# Residue replacements in a minibinder against a Staphylococcaceae DGQHR domain-containing protein

A phenylalanine, the penultimate residue of the target chain, stood out at the modelled binding site, where it lay among leucines, an isoleucine and basic side chains. The target was a DGQHR domain-containing protein from Staphylococcaceae, possibly represented by a single domain.

Target sequence: MNLYIIDGQHRVEALKELNIPLIDATIHENLTVEEEAEMYYGINDRPAKSPNSKGKSSLKFGDVAAIEIEEAVTNIGMKIDYDKNVNSDGYIMAYAALQNIHKRYGKDMLEIVLQVINSAYGKDKRNYQSFMMKGFADFISKFGSSIDLNHLINRLQDVGFEGFMQEVNKNKVSFSTKKESLPFTLVEIYNKRKHNKNKLDKRLLFI

Starting binder sequence: MLTFAEAFRQSQAALERLRANAPPERRARAERIVRTGSLYLRWIARNPDEVSDRELSAYLDLVLRQL

Computed backbone of the complex, before any changes:
């Protein structure tokens, strides 16, 4: 018992000597990286209107992206809350996240993300918050065909939504936001019931 | 084979080299790797028993391949 505690504390003390404060400073400086990523995907997007209002107008005028987003949502039996006035199960209000996933990863990724979330947790509005959809998209994009989707869905169902949120919040302490912690949490949940040779390599999230 | 502390320090240094040496066309990618890699190292520092010396050295190798 004490041998394991001593080993862990020794490694912690060694890391403290290696400038943990420098890691924190580096993370603080990297807060602008999200702004740089937006430059590649949204450099000409400076609307006065909300993303939901703009999406509603784009759909009315037959915009291909807006149509594909609408189809992905209706394919799982849900609707988009364009006016942000329904706020109910069966509706997705985070239209900007739907747009982001579609623009960054394409139509097929958006469909897979919504199908996985719906299969795991159903049509509760909490399932389709921005950090959930974006986090799942980042995870699925990184690992691609290495993911056994049935295994993932079964593991998520076994843990349950509340159990999953507990793990996301636990990891948020280290990763700063729910969005940043979600892909890592998905790897942990996925790997727990896998043989080592079939595990996802979580280090790939960080290169 | 590196010790845990050596692998951790070299991983920090490799991430800084990646940021510093990235040409303009790869700068956004380098910044993303440095940001997420720094968060991973922060998680490791808070959870050292979850990562073996071998696993950390393997991460260092992955970062070095991005240079």
């Amino acid at each position: 018992m004490n041998l394991y505690i001593i080993d862990g504390q020794h490694r912690v003390e060694a890391l403290k000597e290696l400038n943990i404060p420098l890691i924190d400073a580096t993370i603080h400086e990297n807060l602008t990286v999200e702004e740089e990523a937006e430059m590649y995907y949204g450099i000409n997007d400076r609307p006065a209107k909300s993303p939901n209002s703009k999406g509603k107008s784009s759909l009315k005028f037959g915009d291909v992206a807006a149509i594909e987003i609408e189809e992905a949502v209706t394919n799982i039996g849900m609707k988009i809350d364009y006016d942000k006035n329904v706020n109910s199960d069966g509706y997705i209000m985070a239209y900007a996240a739907l747009q982001n996933i579609h623009k960054r990863y394409g139509k097929d990724m958006l469909e897979i993300v919504l199908q996985v979330i719906n299969s795991a947790y159903g049509k509760d509005k909490r399932n389709y918050q921005s950090f959930m959809m974006k986090g799942f998209a980042d995870f699925i994009s990184k690992f691609g065909s290495s993911i056994d989707l049935n295994h993932l869905i079964n593991r998520l169902q076994d843990v349950g939504f509340e159990g999953f949120m507990q793990e996301v919040n636990k990891n948020k302490v280290s990763f700063s936001t729910k969005k940043e912690s979600l892909p890592f949490t998905l790897v942990e949940i996925y790997n727990k019931r896998k043989h080592n040779k079939n595990k996802l390599d979580k280090r790939l999230l960080f290169i | 084979m590196l010790t845990f502390a050596e692998a951790f320090r070299q991983s920090q240094a490799a991430l800084e080299r990646l940021r510093a040496n990235a040409p303009p066309e790869r700068r956004a990618r380098a910044e993303r790797i440095v940001r997420t890699g720094s968060l991973y190292l922060r998680w490791i520092a808070r959870n050292p028993d979850e990562v073996s010396d071998r696993e950390l050295s393997a991460y260092l190798d992955l970062v070095l391949r991005q240079l």

None of these binders was made or assayed, and all structures and binding effects are predictions.

The 67-residue binder had three helices. Helices 2 and 3 met the target mainly around V173 to F184 and R203 to I207, while helix 1 lay against target R11, L15 and L18. Each trial made one replacement in the best design so far, called the reference, and was compared with it.

## Trial 1: R35V

Binder R35, in helix 2, formed a salt bridge with target E180 and was replaced by valine. Predicted affinity fell sharply, and the starting design remained the reference.

The variant could not be placed reliably on the target. Valine is short, uncharged and less suited to a helix than arginine, so loss of the ion pair, a less stable helix or both may have been responsible.

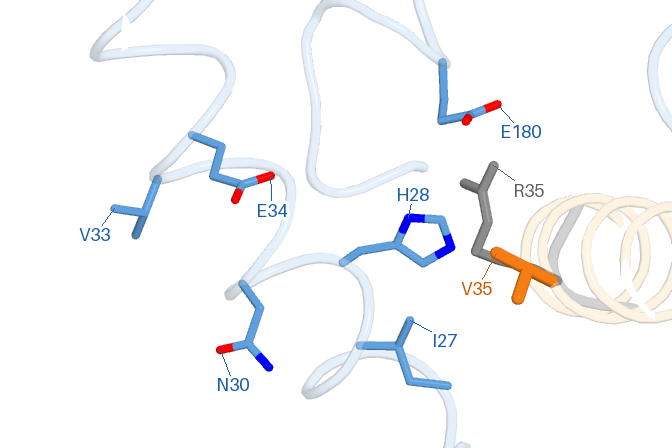
R35V, with the old side chain in gray, the new one in orange and target residues, including V33, E34 and E180, in blue. Throughout, dashed lines are the polar contacts of just the one model drawn; a bond that most other predictions lack is treated as absent in the text.

## Trial 2: Y59F

In helix 3, binder Y59 rested against target R203 and F206 and hydrogen-bonded to the F206 backbone. Replacement by phenylalanine, which removed only the hydroxyl, brought a large predicted loss and was discarded.

No dependable binding orientation emerged. Because the ring was preserved, the result suggested that the hydroxyl's hydrogen bond helped fix the binder in place.

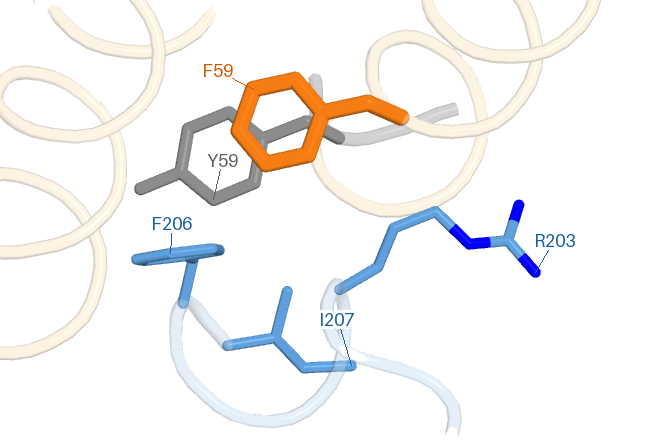
Y59F with target R203, F206 and I207.

## Trial 3: A58D

Aspartate was introduced at binder A58, a helix 3 residue that only grazed target R203. Predicted affinity was essentially unchanged, and alanine stayed.

D58 formed a salt bridge with R203. The cost of partly desolvating the charges, or aspartate's weak preference for helices, may have offset the attraction.

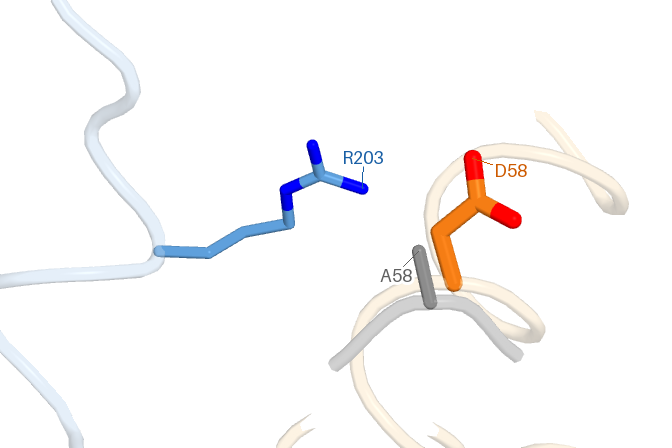
A58D with target R203.

## Trial 4: L62M

Binder L62, in helix 3, lay against target I207 and was changed to methionine. The variant outperformed the starting design in silico and became the reference.

M62 kept the I207 contact and also reached target R203 and L204. Its flexible, unbranched side chain probably followed this largely nonpolar surface more closely than leucine could.

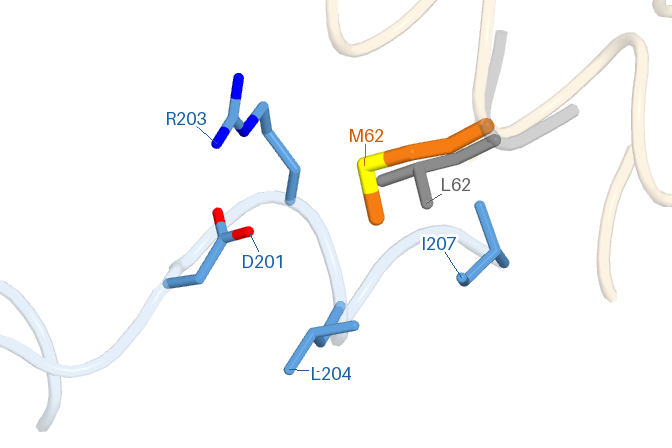
L62M with target D201, R203, L204 and I207.

## Trial 5: Y40R

Arginine replaced binder Y40, whose ring projected from helix 2 onto target R203 and F206. This design was expected to be a much weaker binder and was not kept.

Its position on the target was too uncertain to assign contacts. The replacement removed an aromatic partner for F206 and would have put a positive charge near target K202 and R203, either of which could have disfavored binding.

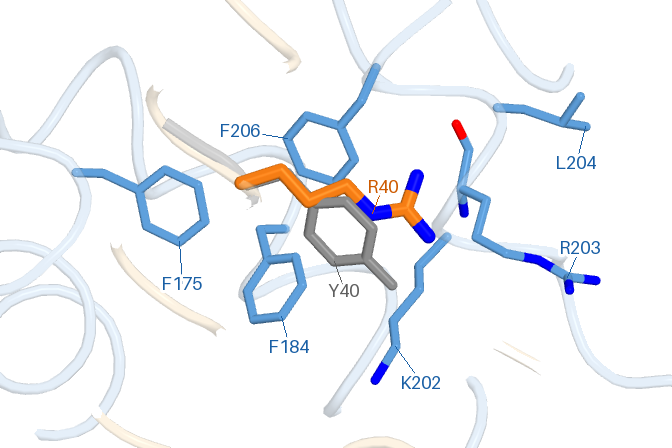
Y40R laid onto the earlier design's pose, with target residues including F184, K202, R203 and F206.

## Trial 6: L41Y

Binder L41, in helix 2, made only marginal contact with target I23. With tyrosine in its place, the design underperformed in silico, so leucine was retained.

The binder shifted, and Y41 merely brushed target I20. The larger ring may have been hard to accommodate, but such light contacts did not explain the loss.

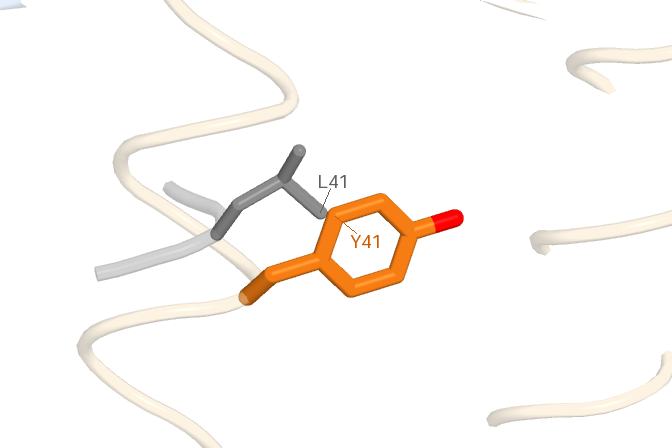
L41Y, with no target residue close enough to be drawn.

## Trial 7: F4H

Near the start of helix 1, binder F4 sat against target R11 and L15. Its replacement by histidine gave a predicted gain, and the reference became F4H+L62M.

H4 had no consistent contact with the target. The binder repositioned, bringing its A28 against target V33 and its R46 into a hydrogen bond with target S174. Giving up the hydrophobic contact may have allowed a better overall fit, in which case the benefit was indirect.

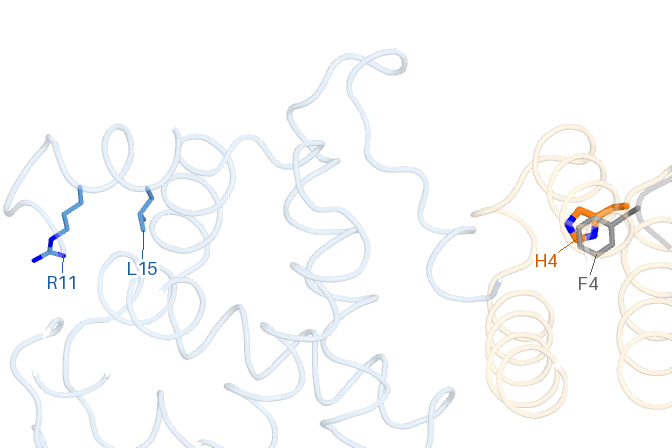
F4H with target R11 and L15.

## Trial 8: L39G

Binder L39, in the middle of helix 2, leaned on target F175 and was reduced to glycine. Predicted affinity rose, and the replacement was carried forward.

G39 only skimmed target S174 and F175, while binder R42 settled against S174. The hydrogen bonds from binder R42 to target S176 and from binder R46 to S174 disappeared, as did the contact between binder A28 and target V33. Although glycine usually destabilizes helices, removing bulk here may have let helix 2 sit more comfortably on the target.

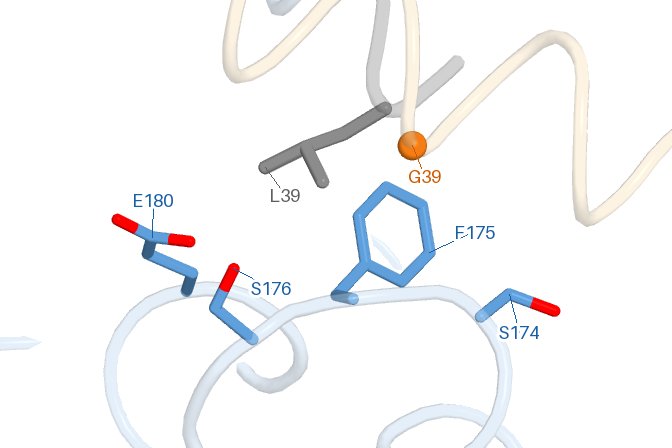
L39G with target S174, F175, S176 and E180.

## Trial 9: H4K

Lysine was tried at binder H4, which had no persistent target partner. The two designs performed about equally in silico, and histidine remained.

K4 was similarly disengaged. This fitted the idea that the earlier gain came from removing phenylalanine more than from any special property of histidine.

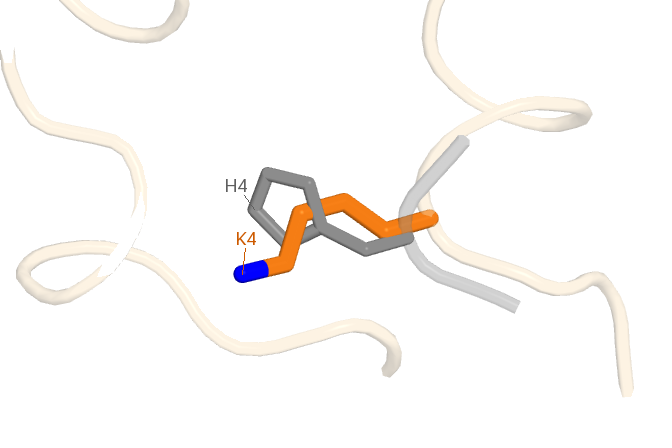
H4K, with no target residue near enough to be shown.

## Trial 10: G39P

Binder G39, in glancing contact with target S174 and F175, was replaced by proline. A large predicted loss followed, and glycine was kept.

P39 packed against F175, but binder R35 lost its salt bridge to target E180, and binder R42 no longer rested on S174. Proline lacks a backbone amide hydrogen and probably distorted helix 2, disturbing contacts on both sides. Both leucine and proline engaged F175 more than glycine did, so that contact alone was a poor guide to the outcome.

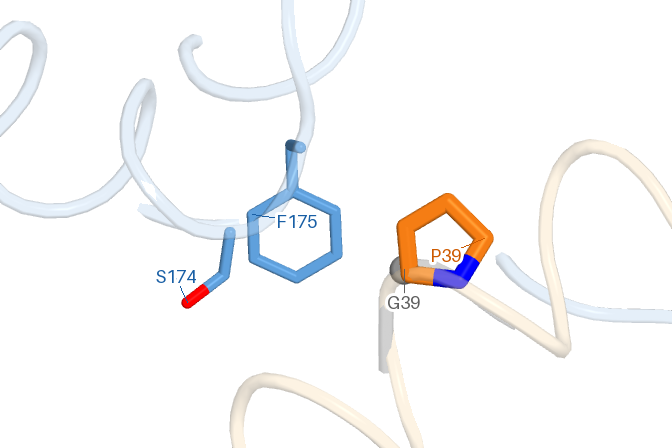
G39P with target S174 and F175.

## Trial 11: W43Q

The indole of binder W43, in helix 2, covered target S174, F175 and F184 and hydrogen-bonded to target N171. A glutamine variant was expected to be a weaker binder and was set aside.

Q43 still touched S174 and F184 and formed a hydrogen bond to S174, but the F175 and N171 contacts were gone. Binder E50 also came close to the like-charged target E188. Reduced coverage of the aromatic patch was a likely cause, perhaps compounded by repulsion.

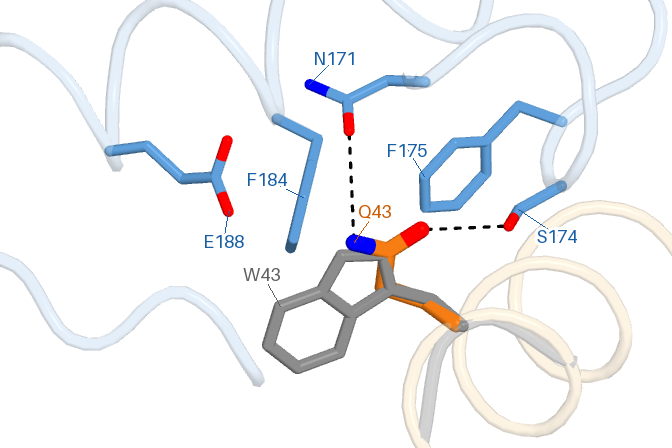
W43Q, with the old binder laid onto the new pose beside target N171, S174, F175, F184 and E188.

## Trial 12: M62L

Binder M62, which spanned target R203, L204 and I207, was returned to leucine. Predicted affinity fell, and methionine stayed in the reference.

L62 touched R203 and I207 but missed L204. Binder Y40 also lost its packing against R203, and binder Y59 its hydrogen bond to the target F206 backbone. Methionine was thus preferred in two backgrounds, plausibly because it reached L204 and supported the neighboring contacts.

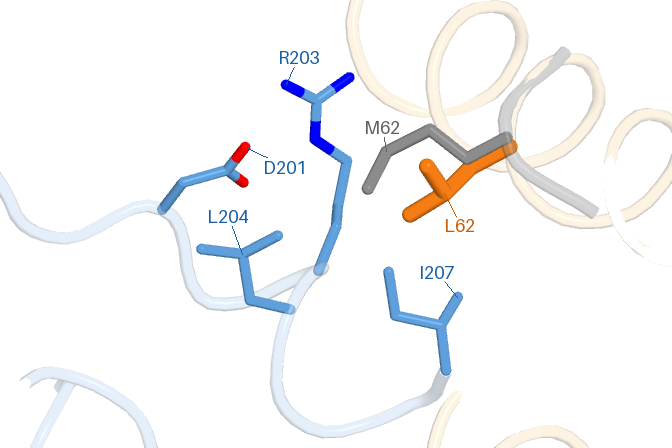
M62L with target D201, R203, L204 and I207.

## Trial 13: Y59D

Aspartate replaced binder Y59, which still lay on target R203 and F206 and bonded to the F206 backbone. The variant underperformed by a wide margin in silico and was dropped.

No reliable arrangement of the complex was found. Any attraction to R203 apparently could not compensate for the lost tyrosine. Together with Y59F, this suggested that the position needed a hydrogen-bond donor held at the end of an aromatic ring.

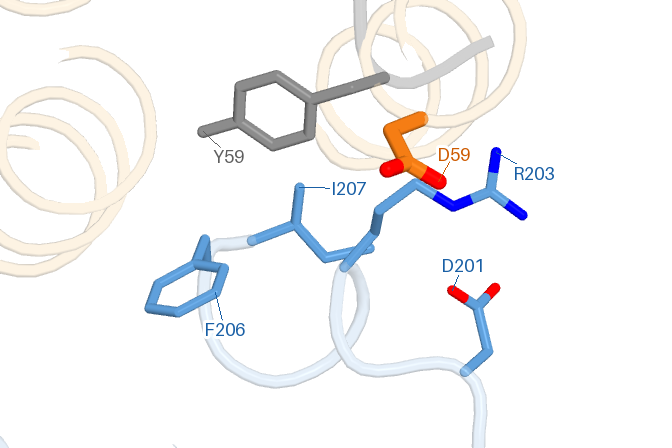
Y59D laid onto the earlier design's pose, with target D201, R203, F206 and I207.

## Trial 14: A58G

Binder A58, at the edge of contact with target R203, was changed to glycine. The variant was expected to be a stronger binder and became the reference.

G58 touched R203 only lightly too, so the contacts did not account for the gain. Removing the methyl group may have eased the approach of helix 3, a benefit that aspartate would not have offered despite its salt bridge.

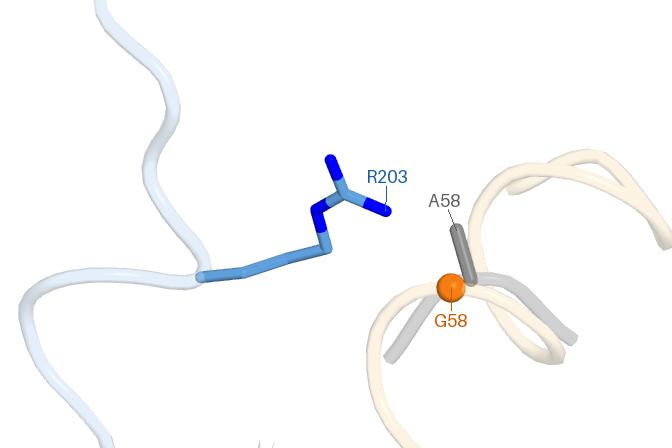
A58G with target R203.

## Trial 15: G37I

Isoleucine was placed at binder G37, a helix 2 residue just within reach of target F206. Predicted affinity fell steeply, and the reference was retained.

The binder moved, leaving I37 without a stable target contact. Binder I33 came off target I207, binder Y40 left target F184, and the backbone of binder E55 lost its hydrogen bond to target R203. The bulky, β-branched side chain probably did not fit the original arrangement.

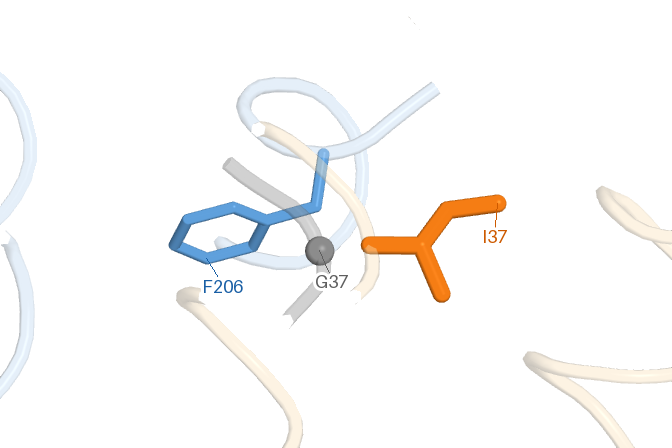
G37I with target F206.

## F4H+L39G+A58G+L62M

The best design overall carried these four replacements and was expected to be a far stronger binder than the starting design. Its interface was modelled with confidence and no longer included helix 1.

Final binder sequence: MLTHAEAFRQSQAALERLRANAPPERRARAERIVRTGSGYLRWIARNPDEVSDRELSGYLDMVLRQL

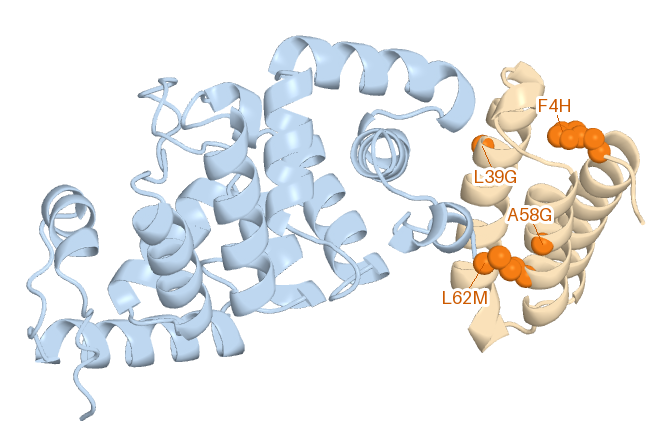
The whole final complex, with the target in pale blue, the binder in pale orange and the side chains that differ from the start as orange spheres.

The predictions favored a binder that used helices 2 and 3 to hold two neighboring patches. At the target's C-terminal patch, R203 to I207, they favored an aromatic ring at binder position 40, tyrosine with its hydroxyl at 59 and flexible methionine at 62. At the patch formed by target S174, F175, E180 and F184, they favored a salt-bridging arginine at binder position 35 and a broad tryptophan ring at 43. Binder R32, I33, R42, R46, E55 and Q66 added contacts but were not varied.

Around these anchors, glycine was preferred to the alternatives tried at binder positions 37, 39 and 58, and a polar residue to phenylalanine at 4. The predictions disfavored added bulk at 37 or 41, proline at 39, and exchange of the aromatic anchors for charged or smaller polar residues, while an extra salt bridge from position 58 brought no predicted benefit.